# Mutations in an antibody Fv against archaeal ribonuclease P protein component 1

A lysine just beyond a turn of two glycines was the most distinctive residue of this site on archaeal ribonuclease P protein component 1, a positive charge between strand isoleucines. The binder was an antibody Fv. All effects on binding were estimated from modeled structures, and neither the structures nor the effects were tested experimentally.

Target sequence: MITADNIVSHEFIGLHTEIIQSTNPQVVGLNGRIINETKSMFSINTEKGVKSIAKSTNSWKFSIGGKEIVIAGSKITKRPFDRIGGKA

Starting Fv: VH: QVQLVQSGAEVKKPGSSVKVSCKASGGPFGLVINSWVRQAPGQGLEYLGEVILLLGYTNYNKKFKGRVTITADKSTSTAYMELSSLRSEDTAVYYCARSSGGRDDDDSSLHYWGQGTMVTVSS VL: DVVMTQSPLSLPVTLGQPASISCRSSQSLLNSNGNNKLNWFQQRPGQSPRRLIYKASNRDSGVPDRFSGSGSGTDFTLKISRVEAEDVGVYYCMQSLQDPYTFGQGTKLEIK

The predicted pose of the binder on its target:
Amino acid sequence: MITADNIVSHEFIGLHTEIIQSTNPQVVGLNGRIINETKSMFSINTEKGVKSIAKSTNSWKFSIGGKEIVIAGSKITKRPFDRIGGKA
Amino acid sequence: QVQLVQSGAEVKKPGSSVKVSCKASGGPFGLVINSWVRQAPGQGLEYLGEVILLLGYTNYNKKFKGRVTITADKSTSTAYMELSSLRSEDTAVYYCARSSGGRDDDDSSLHYWGQGTMVTVSS
Amino acid sequence: DVVMTQSPLSLPVTLGQPASISCRSSQSLLNSNGNNKLNWFQQRPGQSPRRLIYKASNRDSGVPDRFSGSGSGTDFTLKISRVEAEDVGVYYCMQSLQDPYTFGQGTKLEIK
């Protein structure tokens, strides 16, 4: 269940994504729905099964608000709170 | 559902800057895009730019590049738009708008709108 | 920038009659998924804009079914099957395929 206390850790869960560039060319084109996220990893439900992929070595395509956005994985390795541009 | 409340009207002199806030309440899930649109008196709508709230990524209409700065504070669910080097032609109502957010690839930006903030630039 | 051209710019309509607003883009609005990134907004007098339609034909929640959107590629239409008094305002199309997003000039709908 998503609650106020854990909603931040679920920000990418459920999004469809695709790797469009990688230091490992074998994963380019890998796509699916994100089913789990840690600081450094996405777990992705692909047609060939669940894969756990490092964020930082890849460029990720997302659909956010109906807009396709390519994000370097190094920019999303921080916790959700730390990813927002504003700070206390 | 989602309510966007903007800061109050401003009267500014040419050459100064203005910072408009847009605070959201509600909104259930996911990544959200906060966009800014302006409307000069009696005129149409003009897109300024946007920020992805959680990521801090911005995208600006290059017509305003160098003068507009869009920021966000996730902890207060507030977006900001600052416009510098104001001119009389910047007199307009400034709206914030927000995507519905979340995981629906069919969703698009500019779903929820704030009440608008009148900025008058006058010498 | 993608240019959005609306017609007519002024649309007087008799209550209960249909209304139709055209929007043309300078380039195709189809994205790679086959979706037209075309939106319609209503701005009632003295109010903020309200989104009516996204992806050319999808009504937002709470939008009456007398509003419908159609079209593909570069040519799009917003129709109101029976105009009501509350429909008075300015209608804008907007493309959301390419940055910067751009709006049409607006169509002012009035009751005559």
């Amino acid at each position: 269940m998503i609650t106020a206390d854990n909603i931040v850790s679920h920000e990418f869960i459920g999004l469809h994504t695709e790797i469009i560039q990688s230091t490992n060319p074998q994963v380019v084109g890998l796509n699916g729905r994100i089913i789990n996220e840690t600081k450094s990893m996405f777990s992705i439900n692909t047609e060939k099964g669940v894969k756990s992929i490092a964020k930082s070595t890849n460029s990720w395509k997302f659909s956010i608000g109906g807009k396709e956005i390519v994000i370097a994985g190094s920019k999303i390795t921080k916790r959700p709170f730390d990813r927002i541009g504003g700070k206390a | 559902q989602v309510q966007l409340v903007q800061s109050g009207a401003e009267v500014k002199k040419p050459g100064s800057s203005v910072k408009v806030s847009c605070k959201a309440s509600g909104g259930p899930f996911g990544l959200v895009i906060n966009s800014w649109v302006r409307q000069a008196p009696g005129q149409g709508l003009e897109y300024l730019g946007e920020v992805i709230l959680l990521l801090g990524y911005t995208n600006y209409n290059k017509k305003f590049k160098g003068r507009v700065t869009i920021t966000a504070d996730k902890s207060t669910s507030t977006a900001y738009m600052e416009l510098s080097s104001l001119r009389s032609e910047d007199t307009a109502v400034y709206y914030c708008a927000r995507s519905s957010g979340g995981r629906d690839d069919d969703d698009s930006s500019l779903h929820y709108w704030g009440q608008g903030t009148m900025v008058t630039v006058s010498s | 920038d993608v240019v959005m051209t609306q017609s007519p710019l002024s649309l007087p309509v008799t209550l209960g009659q249909p209304a139709s607003i055209s929007c043309r883009s300078s380039q195709s609005l189809l994205n790679s998924n086959g979706n037209n990134k075309l939106n319609w907004f209503q701005q009632r007098p003295g109010q903020s804009p309200r989104r009516l339609i996204y992806k050319a034909s999808n009504r937002d929640s709470g939008v009456p079914d007398r509003f419908s959107g159609s079209g593909s590629g570069t040519d799009f239409t917003l129709k109101i099957s029976r105009v009501e008094a509350e429909d008075v305002g300015v209608y804008y199309c907007m493309q959301s395929l390419q940055d910067p997003y751009t709006f049409g000039q607006g169509t002012k709908l009035e009751i005559k």

H: and L: mark the binder's heavy and light chains, and target residues have no prefix. Numbering is sequential along each chain.

In the starting model, the lysine, Lys67, formed salt bridges with H:Glu50 and L:Asp99. H:Leu31, H:Ile33, H:Ile52 and H:Leu54 covered a largely nonpolar surface that included Phe12, Ile64 and Ile69, while CDR-H3 made backbone hydrogen bonds to Gly65 and Gly66. Each variant was built on the baseline, the best design up to that point, and compared with it.

## H:Ile52→Val

When H:Ile52→Val was introduced into the starting design, predicted binding was essentially unchanged. The CDR-H2 isoleucine had rested against Ile69, whereas valine, a carbon shorter, only grazed Ile64 and Ile69. The backbone hydrogen bond between H:Asp107 and Gly66 also disappeared. Neither contact seemed essential, and the baseline kept isoleucine.

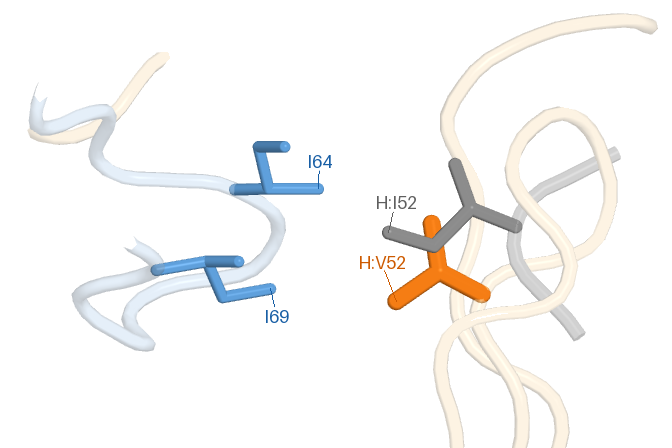
H:Ile52→Val beside Ile64 and Ile69, with the old side chain in gray, the new one in orange and target residues in blue. Here and below, any dashes link polar atoms that lie close in one sampled model; the description keeps to bonds found in a majority of the models.

## H:Gly30→Ser and H:Ser109→Gly

Predicted affinity increased following H:Gly30→Ser and H:Ser109→Gly, and both entered the baseline. In CDR-H1, serine supplied a hydrogen bond to Glu11, which glycine had hardly reached. In CDR-H3, H:Gly109 lacked its predecessor's backbone bond to Gly65.

The pose shifted, moving H:Leu31 from Ile64 to Leu15 and bringing H:Leu54 against Phe12 and H:Leu55 against Phe62. H:Ile52 left Ile69, and H:Asp107 lost its bond to Gly66. The new hydrogen bond or the repacking may have helped, but neither mutation could be credited alone.

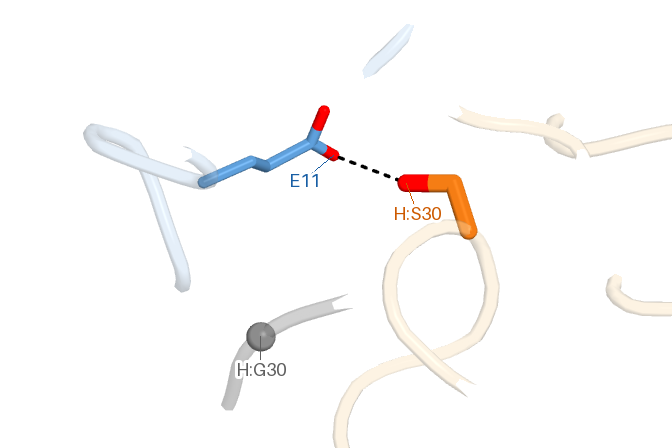
H:Gly30→Ser near Glu11, with the old binder laid onto the new pose.

## H:Glu50→Thr and H:Leu54→Trp

The variant combining H:Glu50→Thr and H:Leu54→Trp was judged far worse than the baseline in predicted binding and was dropped. In CDR-H2, the glutamate had paired with Lys67 and the leucine had lain against Glu11 and Phe12. The variant could not be placed reliably on the target. Lost charge and added bulk were both plausible causes, and this pairing did not separate them.

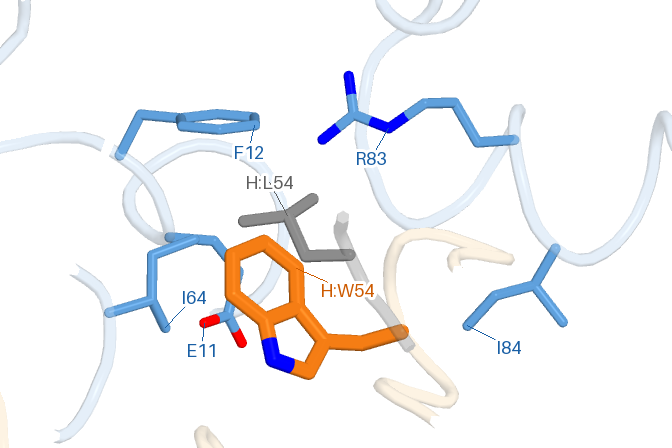
H:Leu54→Trp with Glu11, Phe12, Ile64, Arg83 and Ile84.

## H:Glu50→Tyr

H:Glu50→Tyr seemed to diminish modeled affinity, so glutamate stayed. No dependable pose emerged to show what tyrosine touched. A neutral ring could not reproduce the salt bridge to Lys67, which suggested a need for the charge, although the larger side chain may also have fitted poorly.

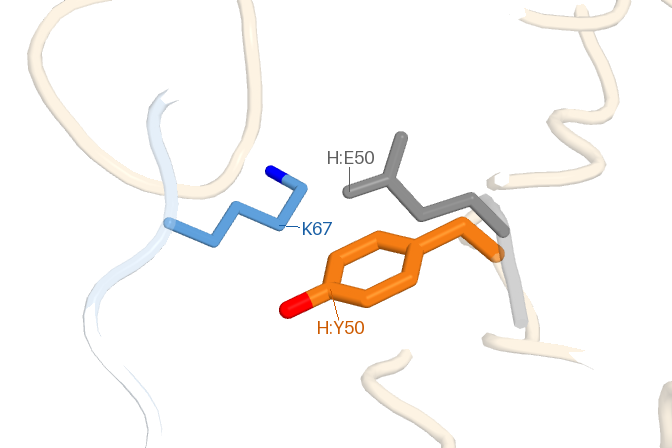
H:Glu50→Tyr beside Lys67.

## H:Ile33→Arg and H:Tyr57→Thr

When H:Ile33→Arg and H:Tyr57→Thr were introduced, predicted binding weakened, and neither was kept. H:Ile33 in CDR-H1 had contacted Ile64, and H:Tyr57 in CDR-H2 had covered Lys67 and Ile69. The new arrangement was too uncertain to interpret. A positive charge near Lys67, the loss of the aromatic ring, or both could have been responsible.

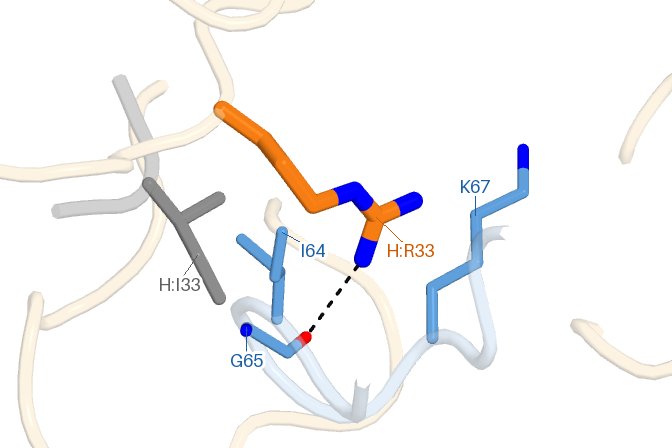
H:Ile33→Arg with Ile64, Gly65 and Lys67.

## H:Leu54→Ile

Computed affinity was maintained following H:Leu54→Ile. Isoleucine lay against Glu11 and Phe12 just as leucine had, so this position appeared to tolerate different branching in a nonpolar side chain of the same size. The baseline retained leucine.

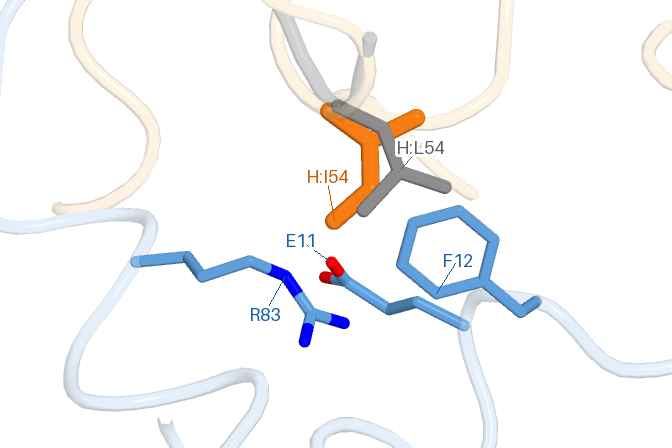
H:Leu54→Ile beside Glu11, Phe12 and Arg83.

## H:Asp107→His

The H:Asp107→His variant was predicted to bind far worse than the baseline and was discarded. This CDR-H3 aspartate had only brushed Gly65, and the variant had no trustworthy pose. Contacts did not explain so large a loss; the aspartate may have supported the loop's shape or charge balance.

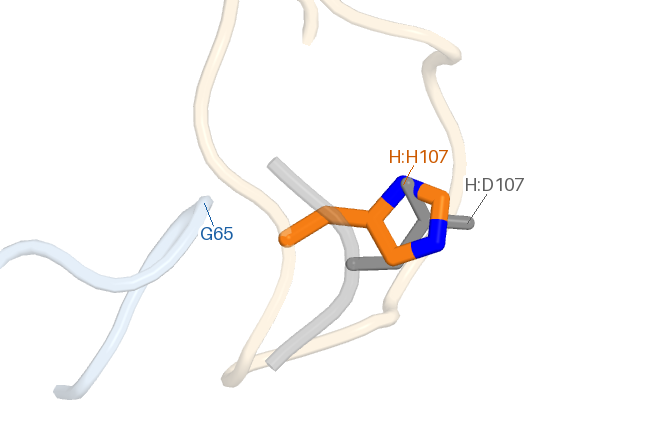
H:Asp107→His near Gly65.

## H:Leu53→His

H:Leu53→His seemed to enhance predicted affinity and was carried forward. Neither residue held a persistent target contact from this CDR-H2 position, and the hydrogen bond from H:Ser30 to Glu11 was lost. The contacts therefore left the gain unexplained.

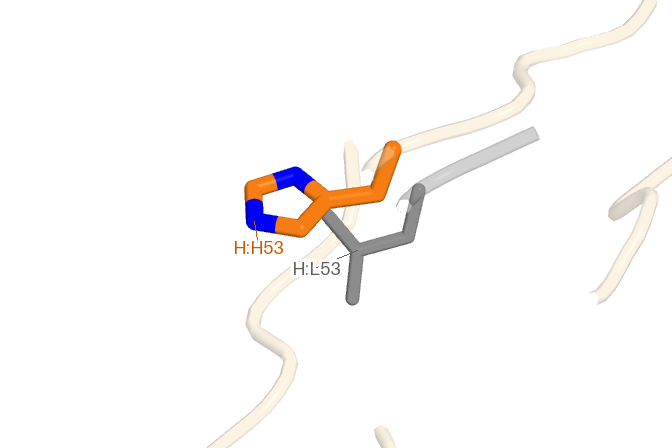
H:Leu53→His, with no target residue close enough to be drawn.

## H:Ile33→Trp

With H:Ile33→Trp in the baseline, modeled binding weakened greatly, and the mutation was rejected. Isoleucine had packed against Ile64. Tryptophan hydrogen-bonded to that residue's backbone and spread over Gly65, Lys67 and Ile69. However, the pose moved, H:Leu55 left Phe62 and Ile69, and H:Tyr57 left Lys67. The large indole apparently made its contacts at the expense of more useful packing by CDR-H2.

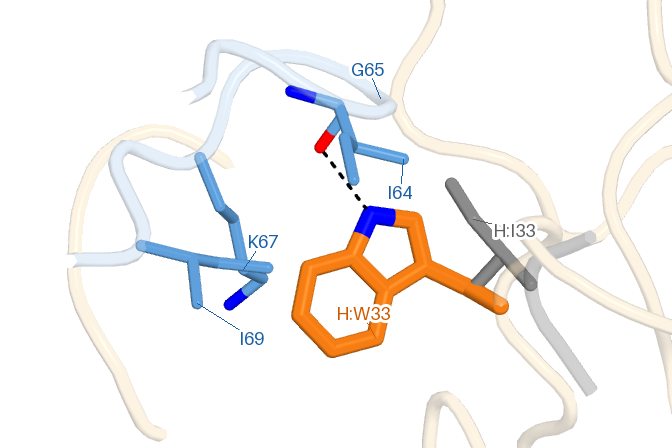
H:Ile33→Trp with Ile64, Gly65, Lys67 and Ile69.

## H:Asp106→Tyr and H:Ser108→Glu

Predicted affinity held level following H:Asp106→Tyr and H:Ser108→Glu, leaving the baseline as it was. Both CDR-H3 positions were peripheral: tyrosine gave up aspartate's faint contact with Gly66, and glutamate skimmed Gly65 and Gly66 where serine had skimmed Gly65.

In a shifted pose, H:Ser30 regained its bond to Glu11 and H:Ile33 reached Gly65 and Lys67. H:Asp105 lost its salt bridge with Arg33, its packing against Ser63 and its backbone bond to Gly65. These gains and losses may have offset each other.

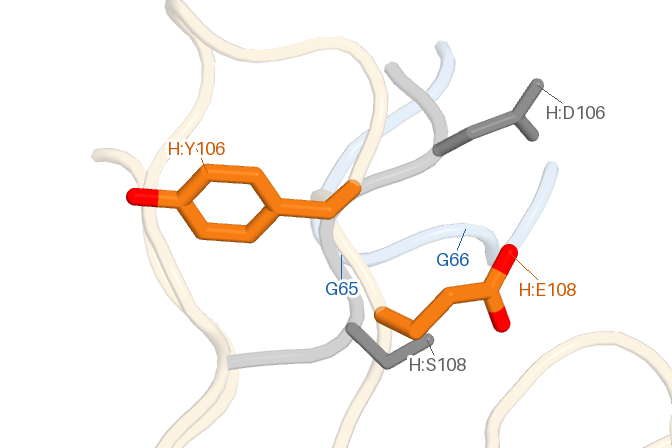
H:Ser108→Glu and H:Asp106→Tyr near Gly65 and Gly66.

## H:Glu50→Asp

The H:Glu50→Asp variant was judged worse than the baseline in computed binding and was set aside. Aspartate still formed the salt bridge with Lys67, so charge alone was evidently insufficient. Glutamate's extra methylene may have allowed better geometry. Together with the tyrosine result, this suggested that both charge and reach mattered.

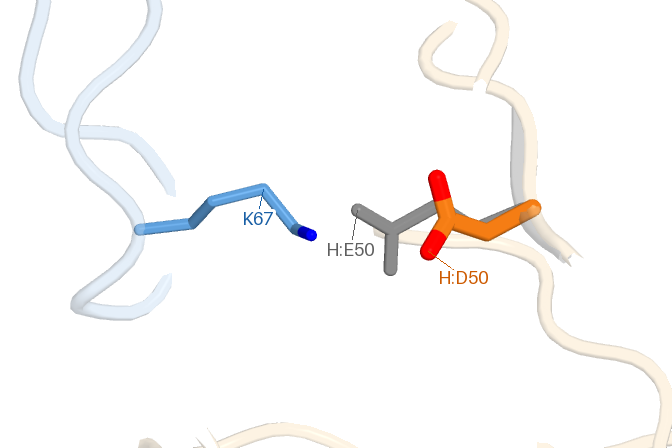
H:Glu50→Asp beside Lys67, with the old binder laid onto the new pose.

## H:Leu31→Thr

H:Leu31→Thr appeared to raise modeled affinity and joined the baseline. Leucine had packed against Leu15, whereas threonine made only light contact with Glu11, Leu15 and Ile64. The pose shifted, restoring the H:Ser30 bond to Glu11 and bringing H:Ile33 onto Gly65 and Lys67, although H:Asp105 lost its backbone bond to Gly65. A smaller side chain may have let its CDR-H1 neighbors settle closer to the target.

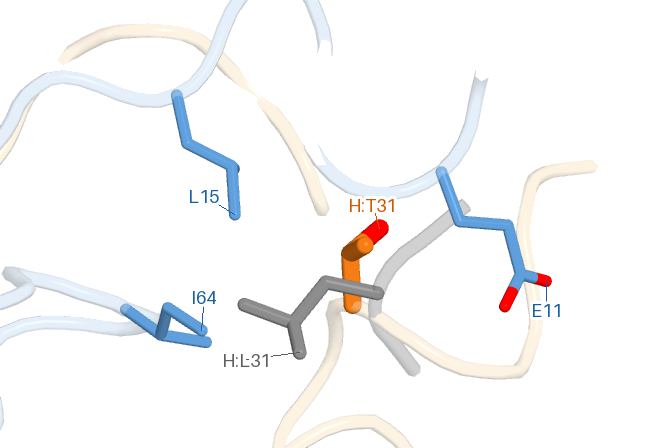
H:Leu31→Thr with Glu11, Leu15 and Ile64.

## H:Leu55→Ile

When H:Leu55→Ile was introduced, predicted binding weakened, so leucine remained. This CDR-H2 leucine had spanned the hydrophobic patch of Phe12, Phe62, Ile64, Ile69 and Ile71. Isoleucine kept only Ile69 and Ile71. Because the two side chains are equal in size, shape was the likely cause, with branching next to the backbone limiting reach across the patch.

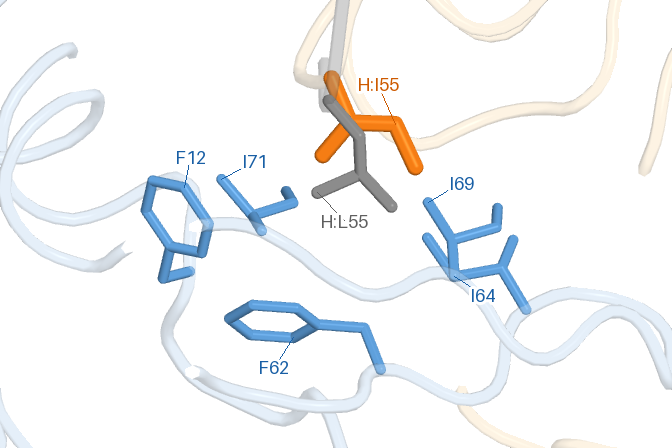
H:Leu55→Ile with Phe12, Phe62, Ile64, Ile69 and Ile71.

## H:Tyr57→Leu

Computed affinity fell sharply following H:Tyr57→Leu, and tyrosine was retained. The ring had lain against Lys67 and Ile69, while leucine scarcely met Ile69 and Ile71. As the pose moved, H:Leu55 lost Phe62 and Ile64, and H:Asp105 lost a backbone bond to Gly66. Tyrosine's broad face probably helped seat the neighboring residues, consistent with the earlier loss in the pair containing H:Tyr57→Thr.

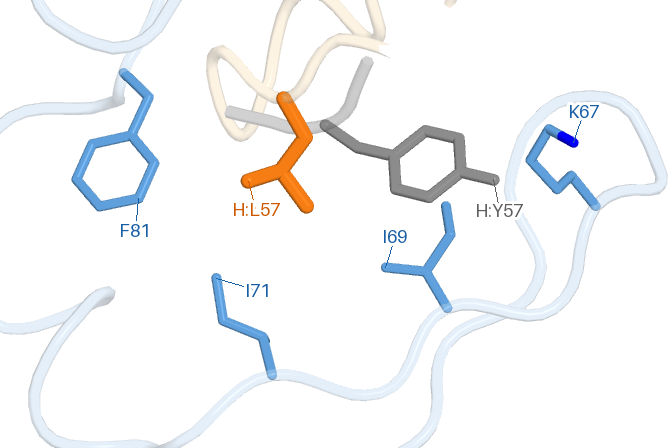
H:Tyr57→Leu with Lys67, Ile69, Ile71 and Phe81.

## H:His53→Ile

The H:His53→Ile variant was predicted to bind worse than the baseline, which kept histidine. By this stage histidine lightly touched Ile84 and Ala88, and isoleucine grazed only Ile84. In the altered pose, H:Arg103 and H:Asp105 gained backbone hydrogen bonds to Arg33 and Gly65, respectively. However, H:Ile33 left Gly65 and Lys67, and H:Glu50 lost its packing against Lys67. Histidine had now outperformed both aliphatic residues here, possibly through an indirect effect on the loop.

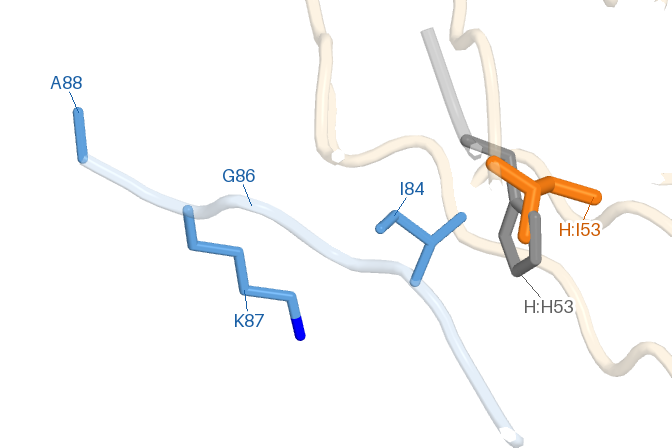
H:His53→Ile near Ile84, Gly86, Lys87 and Ala88.

## H:Ile33→Leu

H:Ile33→Leu seemed to enhance computed affinity and was adopted. Leucine kept the packing against Gly65 and Lys67 but gave up Ile64. H:Tyr57 also lost Lys67, and H:Asp105 its backbone bond to Gly66. These losses did not account for the improvement. Leucine may simply have fitted beside the turn with less strain than isoleucine, without tryptophan's bulk or arginine's charge.

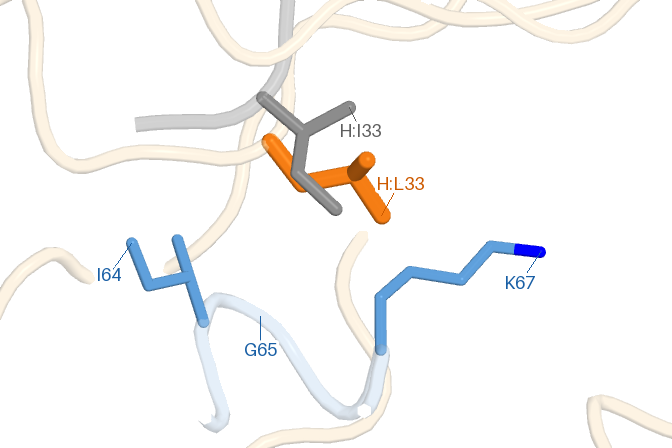
H:Ile33→Leu beside Ile64, Gly65 and Lys67.

## L:Asn33→Tyr

When L:Asn33→Tyr was introduced, predicted binding stayed about the same, and the baseline was unchanged. The CDR-L1 asparagine had just reached Glu68. Tyrosine packed against it and hydrogen-bonded to both Lys61 and Glu68. Elsewhere, H:Tyr57 regained Lys67, H:Ser99 met Gly65 and H:Asp107 bonded to the Gly65 backbone. The added contacts brought no clear benefit, perhaps because the polar ones merely replaced bonds to water.

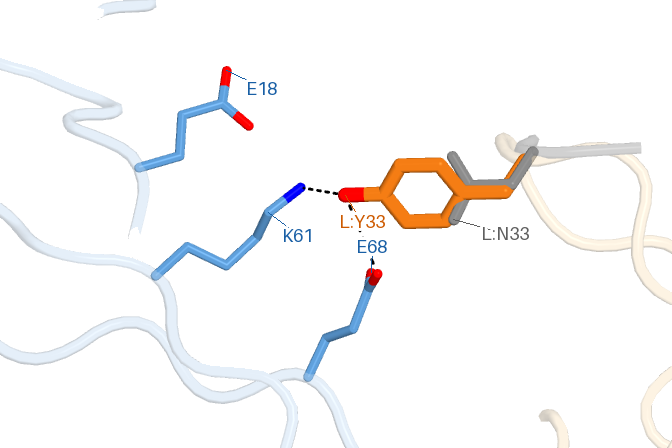
L:Asn33→Tyr with Glu18, Lys61 and Glu68.

## The final design

The best design carried H:Gly30→Ser, H:Leu31→Thr, H:Ile33→Leu, H:Leu53→His and H:Ser109→Gly. It was predicted to bind far better than the starting Fv, and its interface was modeled with confidence.

Final Fv: VH: QVQLVQSGAEVKKPGSSVKVSCKASGGPFSTVLNSWVRQAPGQGLEYLGEVIHLLGYTNYNKKFKGRVTITADKSTSTAYMELSSLRSEDTAVYYCARSSGGRDDDDSGLHYWGQGTMVTVSS VL: DVVMTQSPLSLPVTLGQPASISCRSSQSLLNSNGNNKLNWFQQRPGQSPRRLIYKASNRDSGVPDRFSGSGSGTDFTLKISRVEAEDVGVYYCMQSLQDPYTFGQGTKLEIK

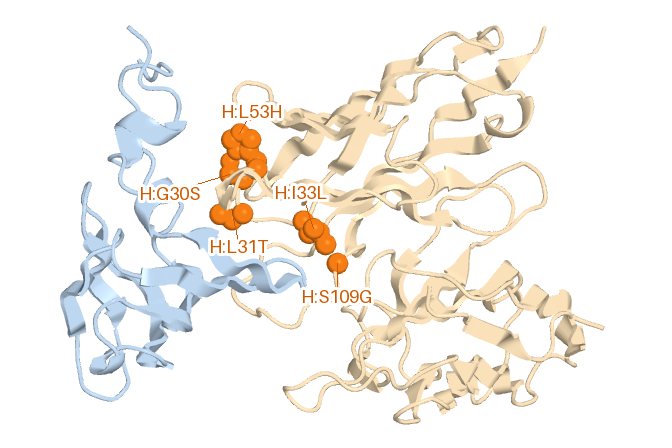
The whole final complex, with the target in pale blue, the binder in pale orange and side chains that differ from the start as orange spheres.

## What the predictions favored

The predictions favored a combination of charge pairing and packing around Lys67. H:Glu50 and L:Asp99 formed the salt bridges, while H:Leu33 and L:Tyr101 lay against the lysine. Glutamate did better than aspartate or tyrosine at H:50, and leucine was the best residue tried at H:33.

The hydrophobic patch favored particular shapes: leucine at H:55 to span it, and tyrosine at H:57 against Ile69. There was more latitude at H:52, which accepted isoleucine or valine, and at H:54, which accepted leucine or isoleucine.

Small polar residues faced Glu11 and Leu15 in the best model. H:Ser30 hydrogen-bonded to Glu11, which also paired with framework H:Lys74, and H:Thr31 rested against Leu15. H:Gly109 made a backbone bond to Gly65 in this model, although its contribution was never separated from that of H:Ser30. H:Arg103 sat near the like-charged Arg33, a possible liability that no variant tested.

The predictions argued against tryptophan at H:33, isoleucine at H:55, leucine at H:57, and shortening or neutralizing H:Glu50. They also favored keeping H:His53 and H:Asp107, whose replacements lowered predicted binding even though both residues hardly touched the target.